# Reading a binder interface on FabZ

The target is 3-hydroxyacyl-[acyl-carrier-protein] dehydratase FabZ, an enzyme of bacterial fatty acid synthesis. The site is a largely hydrophobic stretch of β-sheet with an accessible edge strand, bordered by loops and a helix.

Target sequence: MSTLTDVNTDNASSTNPKQSDTNPSNKAVLTLEEIQKILPHRYPFALVDRIIEYVPGKLAVGIKNVTFNEPYFQGHFPGRPIMPGVMIVEAMAQVGGIVLTQLPDDMDGNLFVFAGIDKIRFRRPVVPGDQLVMKTELLSIKRRRFGKMQASALVNGERVTEGELMFSLVD

Starting minibinder, 76 residues: RELSPEEIIEIAKRIHKEVLELFGVKPENLTMPPTIAYKDGDDTLLAHVSFDKEGNATSALFYKNGELYESREIEN

The two are predicted to dock like this:
């Protein structure tokens, strides 16, 4: 049945299902490689797989696929892998870093400083097999180097973590 | 240029204090230790600096290219 219709034709939309036109997650705004040109984080602390929405100076949405192969599952917890809340917050902070470091008129620097999260809420455990969808939205900038952002993380459309992230970018 | 652990701790202390003051956040309401991420050529550096509820730095963990290479207790 296969008629060798040009086997080098990449019409194999195996990575591009027919319903992709109605699914925003098929549109990677920034790939991991592009994120790594912006942020300094590397294995095993590169916690954002893809940016899927980015509005400069306003917001970013990133995703992370949580897998059992992540190093913190060795100790958190044996027989019951749960992504540590601090790692979820760090992942959200990396999404926020995309917003902050891409404000060329407002900010400059090589050091990304995540200064903490205020008003943190953890609503349910995050486990291997979950996909975090993380949104950060700029609330304010002070002295052209300090930012505060609203952050949330969702799994299957349900909020699992939220809070206010604080950053600085320094020379 | 590679920053020393001492320089990184001082940066973390300064930024922690300034952020809390600028945004009116009490130290006891922050849940996460600050992180500092930095590139030096092809190397990446990351530090986690922990703070207590009074806003004093207490410890730091230092990573180069994902490998922990130093930990410190910080005296106040």
């Amino acid at each position: 049945m296969s008629t060798l219709t040009d086997v080098n034709t990449d019409n194999a939309s195996s990575t591009n299902p027919k319903q992709s036109d109605t699914n925003p997650s098929n549109k990677a705004v920034l790939t991991l490689e592009e994120i790594q040109k912006i942020l300094p984080h590397r294995y095993p602390f590169a916690l954002v797989d893809r940016i899927i929405e980015y509005v400069p100076g306003k917001l970013a949405v990133g995703i992370k696929n949580v897998t059992f192969n992540e190093p913190y599952f060795q100790g958190h917890f044996p027989g019951r892998p749960i992504m540590p809340g601090v790692m979820i917050v760090e992942a959200m902070a990396q999404v926020g870093g995309i917003v902050l470091t891409q404000l060329p008129d407002d900010m400059d620097g090589n050091l990304f400083v995540f200064a903490g999260i205020d008003k943190i809420r953890f609503r349910r455990p995050v486990v291997p097999g979950d996909q975090l969808v993380m949104k950060t939205e700029l609330l304010s900038i002070k002295r052209r180097r300090f930012g505060k952002m609203q952050a949330s993380a969702l799994v299957n459309g349900e909020r699992v973590t939220e809070g206010e992230l604080m950053f600085s970018l320094v020379d | 240029r590679e920053l020393s652990p001492e320089e990184i701790i001082e940066i973390a202390k300064r930024i922690h204090k300034e952020v809390l003051e600028l945004f009116g956040v009490k130290p006891e309401n922050l849940t996460m230790p600050p992180t500092i991420a930095y590139k030096d050529g092809d190397d990446t550096l990351l530090a986690h600096v922990s703070f207590d509820k009074e806003g004093n730095a207490t410890s730091a963990l230092f990573y180069k290219n994902g490998e922990l290479y130093e930990s410190r207790e910080i005296e106040n």

In the starting model, the binder's first helix lies across target V113, A115, F146 and M166. Its first strand and the preceding loop form backbone hydrogen bonds with target F112, F114 and I117. Its sheet also reaches a target loop carrying P40, R42 and F45.

All structures and outcomes here are computed, so each verdict comes from a prediction rather than an experiment. Each design is made from, and compared with, the parent sequence, meaning the best one so far. Changes always name binder residues, and because they come in groups, their individual effects can only be inferred.

## 1. M32F, T35Y and K39R

Which label fits M32F, T35Y and K39R together: beneficial, detrimental or neutral?

Prediction: Detrimental.

In the parent, loop residue M32 nestles against target V86, V89 and I117. On the binder's first strand, T35 hydrogen-bonds to target E90 and the F114 backbone, while K39 lies near the like-charged target R42. The variant cannot be placed reliably. The new aromatic rings may crowd the strand edge, and arginine keeps the positive charge. The starting sequence remains the parent.

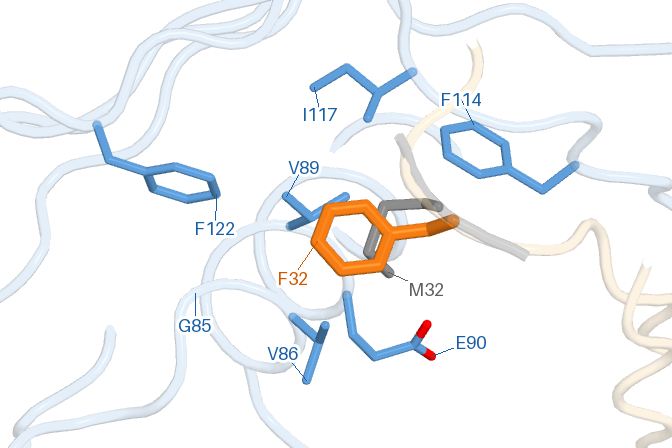
M32F near target V86, V89 and I117, with the old side chain in gray, the new one in orange and target residues in blue. The close-ups each come from a single predicted structure, whose polar contacts are dashed; some don't hold up in repeat predictions, and the text doesn't count them.

## 2. T31G and P34L

Are T31G and P34L expected to enhance or reduce affinity?

Prediction: Expected to enhance it greatly.

At the start of the binder's first strand, proline touches target A115, whereas leucine reaches V113 as well. Leucine offers more hydrophobic surface and generally suits a strand better. In the loop, G31 gives up threonine's contact with target I120 but keeps the backbone hydrogen bond to target I117.

The gain comes even though binder T35 loses its bond to target E90 and binder I15 loses contact with target S168. Both changes are carried forward.

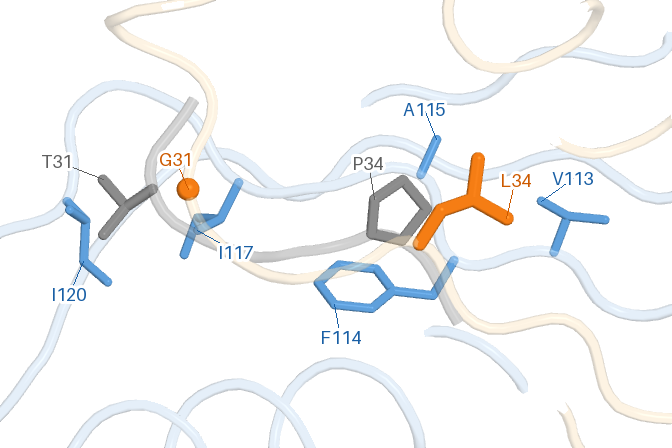
P34L and T31G beside target V113, A115, I117 and I120.

## 3. L34R and T35I

Do L34R and T35I give better predicted affinity than the parent sequence has?

Prediction: No, far poorer affinity.

The parent's L34 covers target V113 and A115, and its T35 rests against target F114, bonding to that backbone. No dependable arrangement emerges for the variant. Placing a charge on this hydrophobic patch is a plausible cause, though isoleucine may contribute. Neither change is kept.

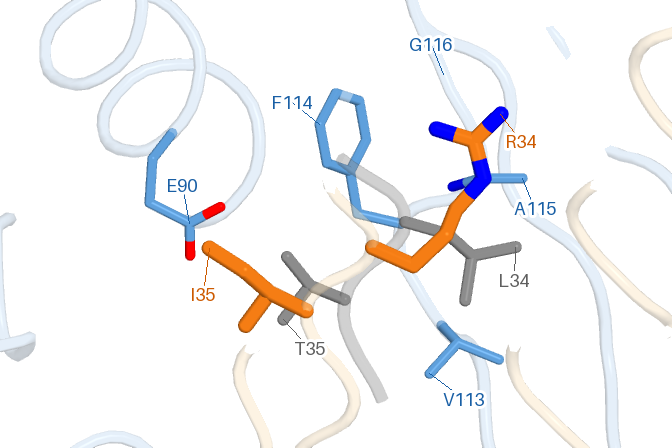
T35I and L34R with target E90, V113, F114 and A115.

## 4. I15V and I36Y

Is the design with I15V and I36Y likely to gain or lose affinity?

Prediction: Likely to lose a great deal.

In the parent, helix residue I15 meets target V113 and F146, while strand residue I36 meets target L111 and V113. The variant's position is uncertain. Shortening one side chain and enlarging the other may spoil the fit where helix and strand converge. The parent stands.

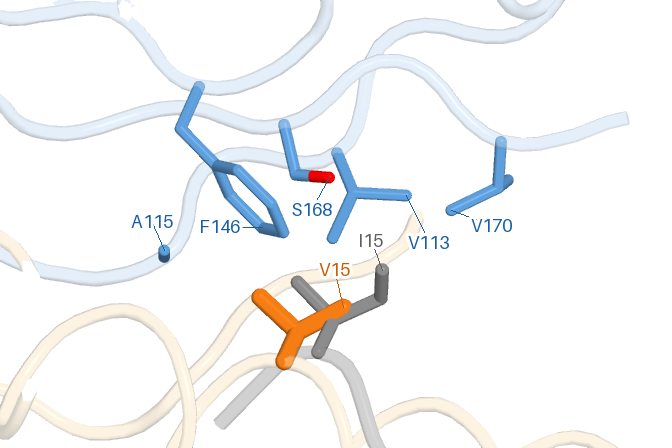
I15V among target V113, F146, S168 and V170.

## 5. P33M and Y38S

In your opinion, do P33M and Y38S push modelled affinity up or down?

Prediction: Sharply down.

On the binder's first strand, Y38 leans on target L111, which serine only grazes. Loop residue P33 brushes target F114, and methionine adds only glancing contacts nearby. Binder M32 also loses target V86 and V89, although binder I15 regains target S168. Lost aromatic packing and a less constrained loop could both matter. The changes are dropped.

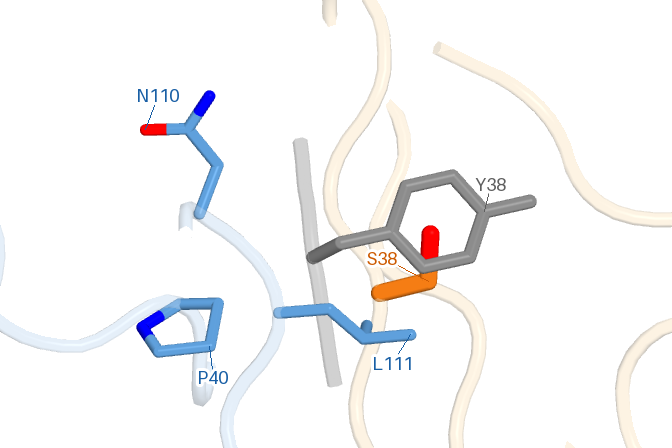
Y38S near target P40, N110 and L111.

## 6. P33F and A37M

Would you call P33F with A37M beneficial, detrimental or neutral?

Prediction: Strongly detrimental.

The parent's A37 tucks against target P40 and H41 while its backbone pairs with target F112. Methionine may be too large to allow that close approach. Alternatively, the binder loop may need the shape of P33, despite its faint contact with target F114. The modelled complex is too uncertain to decide, and the parent is retained.

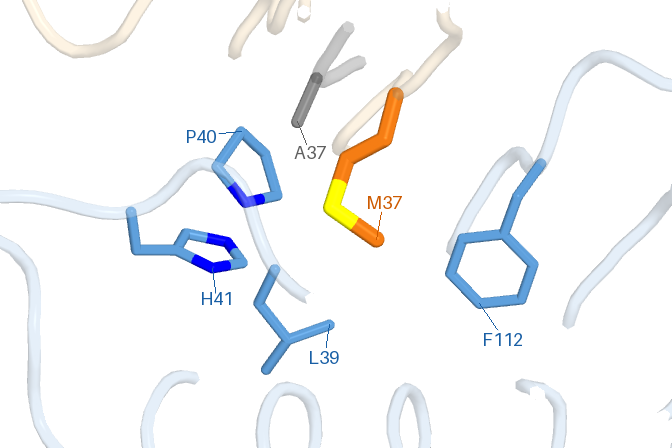
A37M beside target L39, P40, H41 and F112.

## 7. V19I, V25P and G66L

Do V19I, V25P and G66L improve on the parent's predicted affinity?

Prediction: No, it is much poorer.

In the parent, helix residue V19 fits among target A115, F146 and M166, and loop residue V25 touches target D118 and M166. In another binder loop, G66 skims target Y43, P44 and F45. The variant has no trustworthy placement. Extra bulk at 19 or 66, or proline's restricted backbone at 25, could each be responsible. None is carried forward.

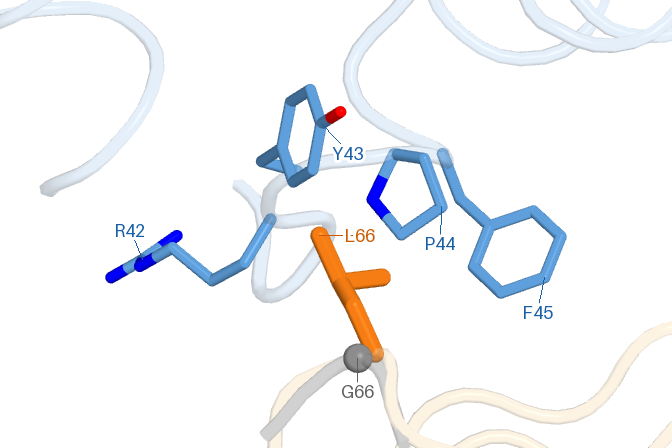
G66L near target Y43, P44 and F45, with the variant laid onto the parent's pose.

## 8. L22W and M32L

Is affinity likely to be gained or lost with L22W and M32L?

Prediction: Likely lost, by a wide margin.

At helix position 22, tryptophan keeps leucine's contacts with target K142, R143 and F146, so the larger ring finds no new partner. At loop position 32, methionine touches target V86, V89 and F114, but leucine makes no lasting contact. The cost may come from tryptophan's bulk or from how branched leucine sits in the loop. The parent is unchanged.

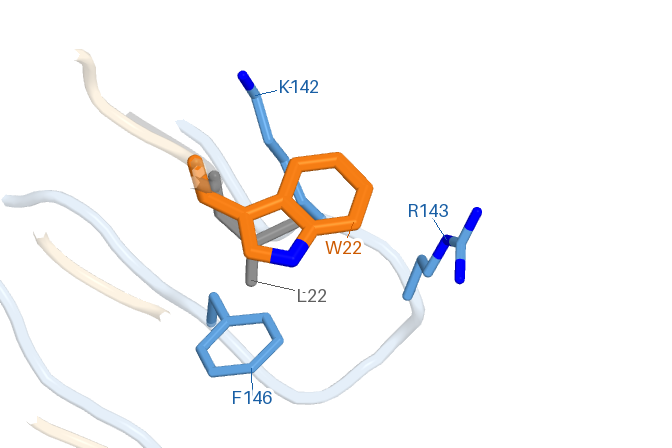
L22W next to target K142, R143 and F146.

## 9. P33V and K39R

Which way do you think P33V and K39R move computed affinity?

Prediction: Down.

Valine at binder position 33 only brushes target F114, as proline does. Arginine at 39 stays against target P40 and near the positive R42, but lacks lysine's hydrogen bond to the target Q36 backbone. Binder I15 regains target S168. Arginine leaves the likely repulsion unresolved, and removing proline may loosen the loop. Both changes are set aside.

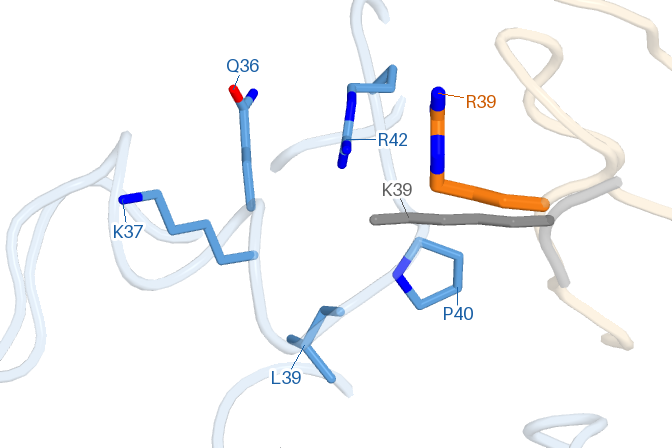
K39R with target Q36, P40 and R42.

## 10. K39M and L45F

Is the pairing of K39M and L45F beneficial, detrimental or neutral?

Prediction: Beneficial.

Methionine at 39 also gives up the bond to target Q36, but it lies against target L39 and P40 and removes a positive charge beside target R42. The contrast with arginine suggests that a neutral side chain suits this spot.

Binder position 45, on the second strand, has no persistent target contact as either residue, though it could act through the fold. Binder L30 meanwhile trades target G116 for F122. Both changes join the parent sequence.

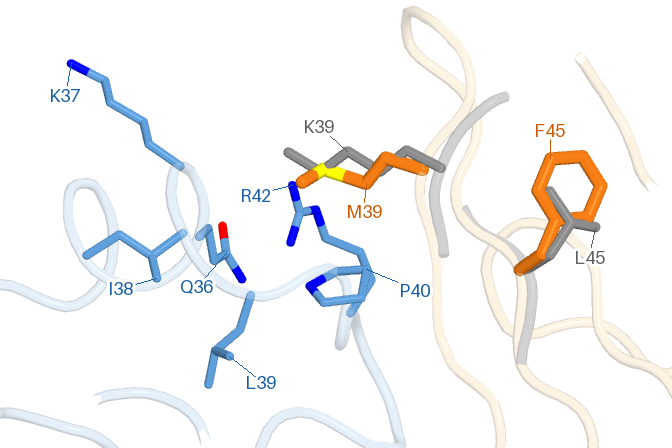
K39M and L45F, shown with target Q36, L39, P40 and R42.

## 11. E10A and M32G

Should we expect E10A and M32G to enhance affinity or reduce it?

Prediction: Expected to enhance it.

Binder M32 contacts target V86, V89, E90 and F114, whereas glycine scarcely reaches V86. However, binder G31 recovers a backbone hydrogen bond to target I117 that this parent lacks, and binder L30 returns from target F122 to G116. Glycine may let the loop settle along the strand edge.

Helix position 10 has no consistent target contact before or after, but alanine could stabilize the helix. This design becomes the parent.

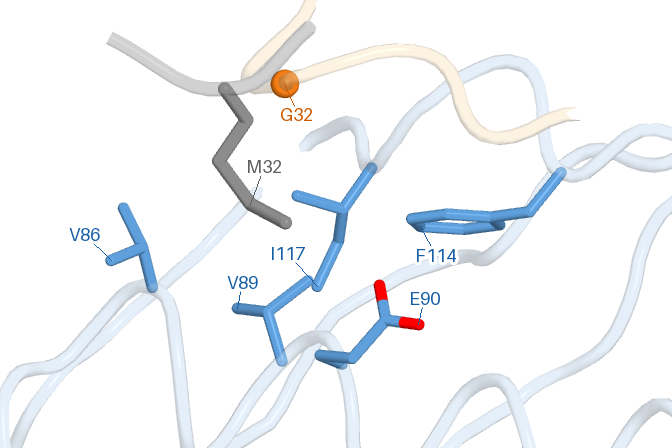
M32G near target V86, V89, E90 and F114.

## 12. L22A and P33V

Does the design with L22A and P33V have better predicted affinity than its parent?

Prediction: No, far poorer.

Alanine at 22 still meets target R143 and F146, and its backbone gains a hydrogen bond to target K142. Elsewhere, binder I11, I15 and V25 lose contact with target L111, F146 and M166, respectively. Valine at 33 only skims the target strand. The smaller helix residue, the missing proline or both may shift how the helix sits. Neither change is kept.

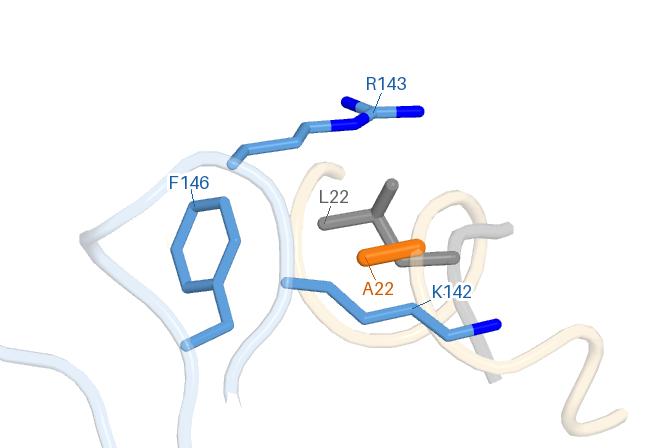
L22A beside target K142, R143 and F146.

## 13. L30F, G32R and Y63M

Is a binder carrying L30F, G32R and Y63M likely to gain or lose affinity?

Prediction: Likely to lose heavily.

Phenylalanine at 30 keeps target G116 but exchanges I117 for A115 and M166. Arginine at 32 now lies against target I117, and binder G31 loses its backbone bond to that residue. Binder I11 also loses target L111.

On the third strand, methionine at 63 preserves tyrosine's contact with target F45. That makes the rearranged loop the more apparent suspect, without clearing Y63M. The parent stays.

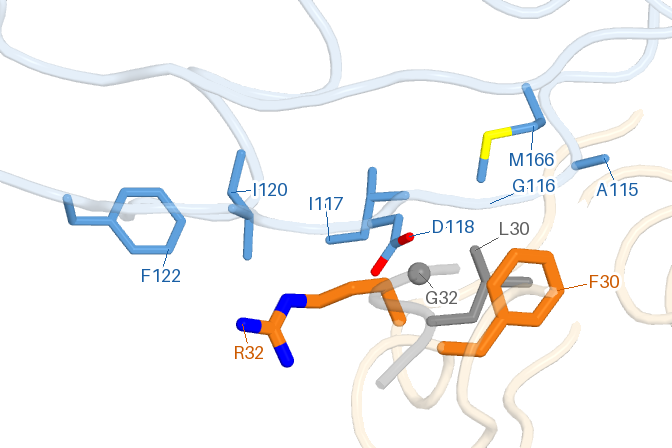
L30F and G32R with target A115, G116, I117 and M166.

## 14. E18Q, T44N and H48K

What is your view: do E18Q, T44N and H48K send modelled affinity up or down?

Prediction: Up.

On the binder's second strand, asparagine at 44 keeps threonine's hydrogen bond to the target P40 backbone, while its packing shifts from P40 to R42. Binder M39 now touches target R42 too. Glutamine at helix position 18 rests on target F146, as glutamate does.

Against this, lysine at 48 loses most of histidine's contact with target F45, and binder I11 parts from target L111. These mixed contacts do not clearly explain the gain. All three changes are carried forward.

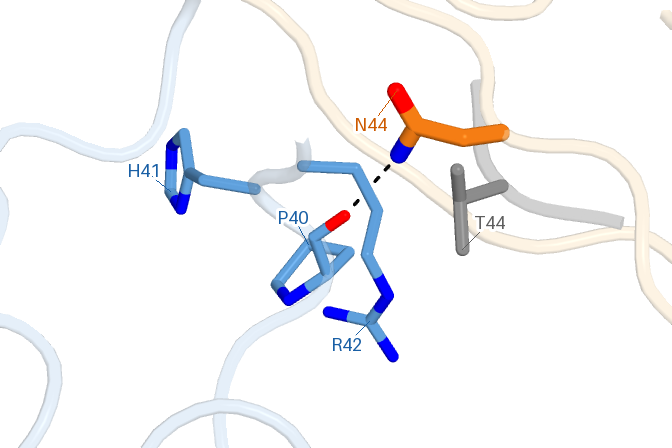
T44N beside target P40, H41 and R42.

## 15. L22F, F23Y and L46E

How would you label L22F, F23Y and L46E: beneficial, detrimental or neutral?

Prediction: Detrimental.

Phenylalanine at 22 retains target R143 and F146, adding contact and a backbone hydrogen bond with target K142. Tyrosine at 23 keeps most of the old ring's contacts and hydrogen-bonds to target S140 and the F146 backbone.

On the second strand, glutamate replaces leucine against target F45, bringing a negative charge close to target E90. That mismatch may outweigh the new hydrogen bonds, which must themselves compete with water. The changes are not kept.

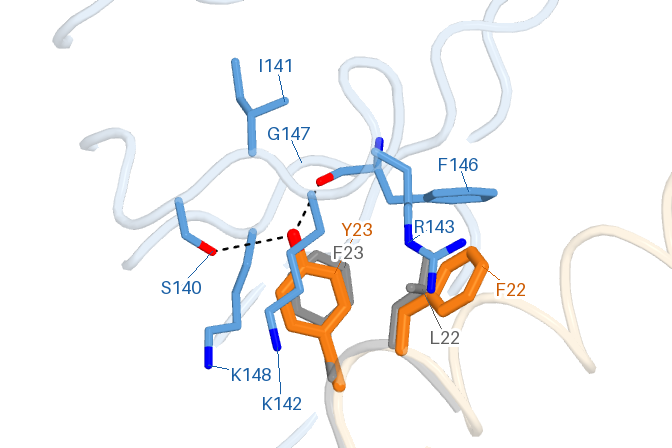
F23Y and L22F among target S140, K142, R143 and F146.

## What the predictions favor

The best sequence is design 14, predicted to bind far better than the start. It carries E10A, E18Q, T31G, M32G, P34L, K39M, T44N, L45F and H48K.

Final sequence: RELSPEEIIAIAKRIHKQVLELFGVKPENLGGPLTIAYMDGDDNFLAKVSFDKEGNATSALFYKNGELYESREIEN

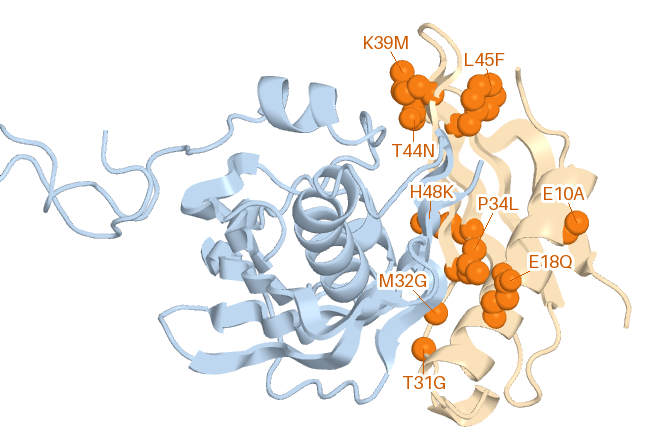
The final complex, with the target in pale blue, the binder in pale orange and side chains that differ from the start as orange spheres.

The predictions favor a binder that follows the target's edge strand, with binder G31, T35 and A37 bonding to the backbones of target I117, F114 and F112. The preferred binder loop has leucine at 30, glycines at 31 and 32, and proline at 33. Along the binder strand, hydrophobic L34, I36 and Y38 cover target L111, V113 and A115, while position 37 stays small.

On the binder helix, hydrophobic I15, V19, L22 and F23 surround target F146. Near target P40 and R42, the predictions favor uncharged binder residues: methionine at 39 and a hydrogen-bonding asparagine at 44. Binder L46 and Y63 supply nonpolar surface for target F45.

Since no change is tested alone, the cautions are inferences. The predictions favor avoiding charge at binder positions 34 and 46, positive charge at 39, extra bulk at 32 and 35 through 37, and smaller side chains at 15, 22 and 38. They also favor leaving binder P33 in place: it hardly meets the target, yet every design that replaces it fares worse.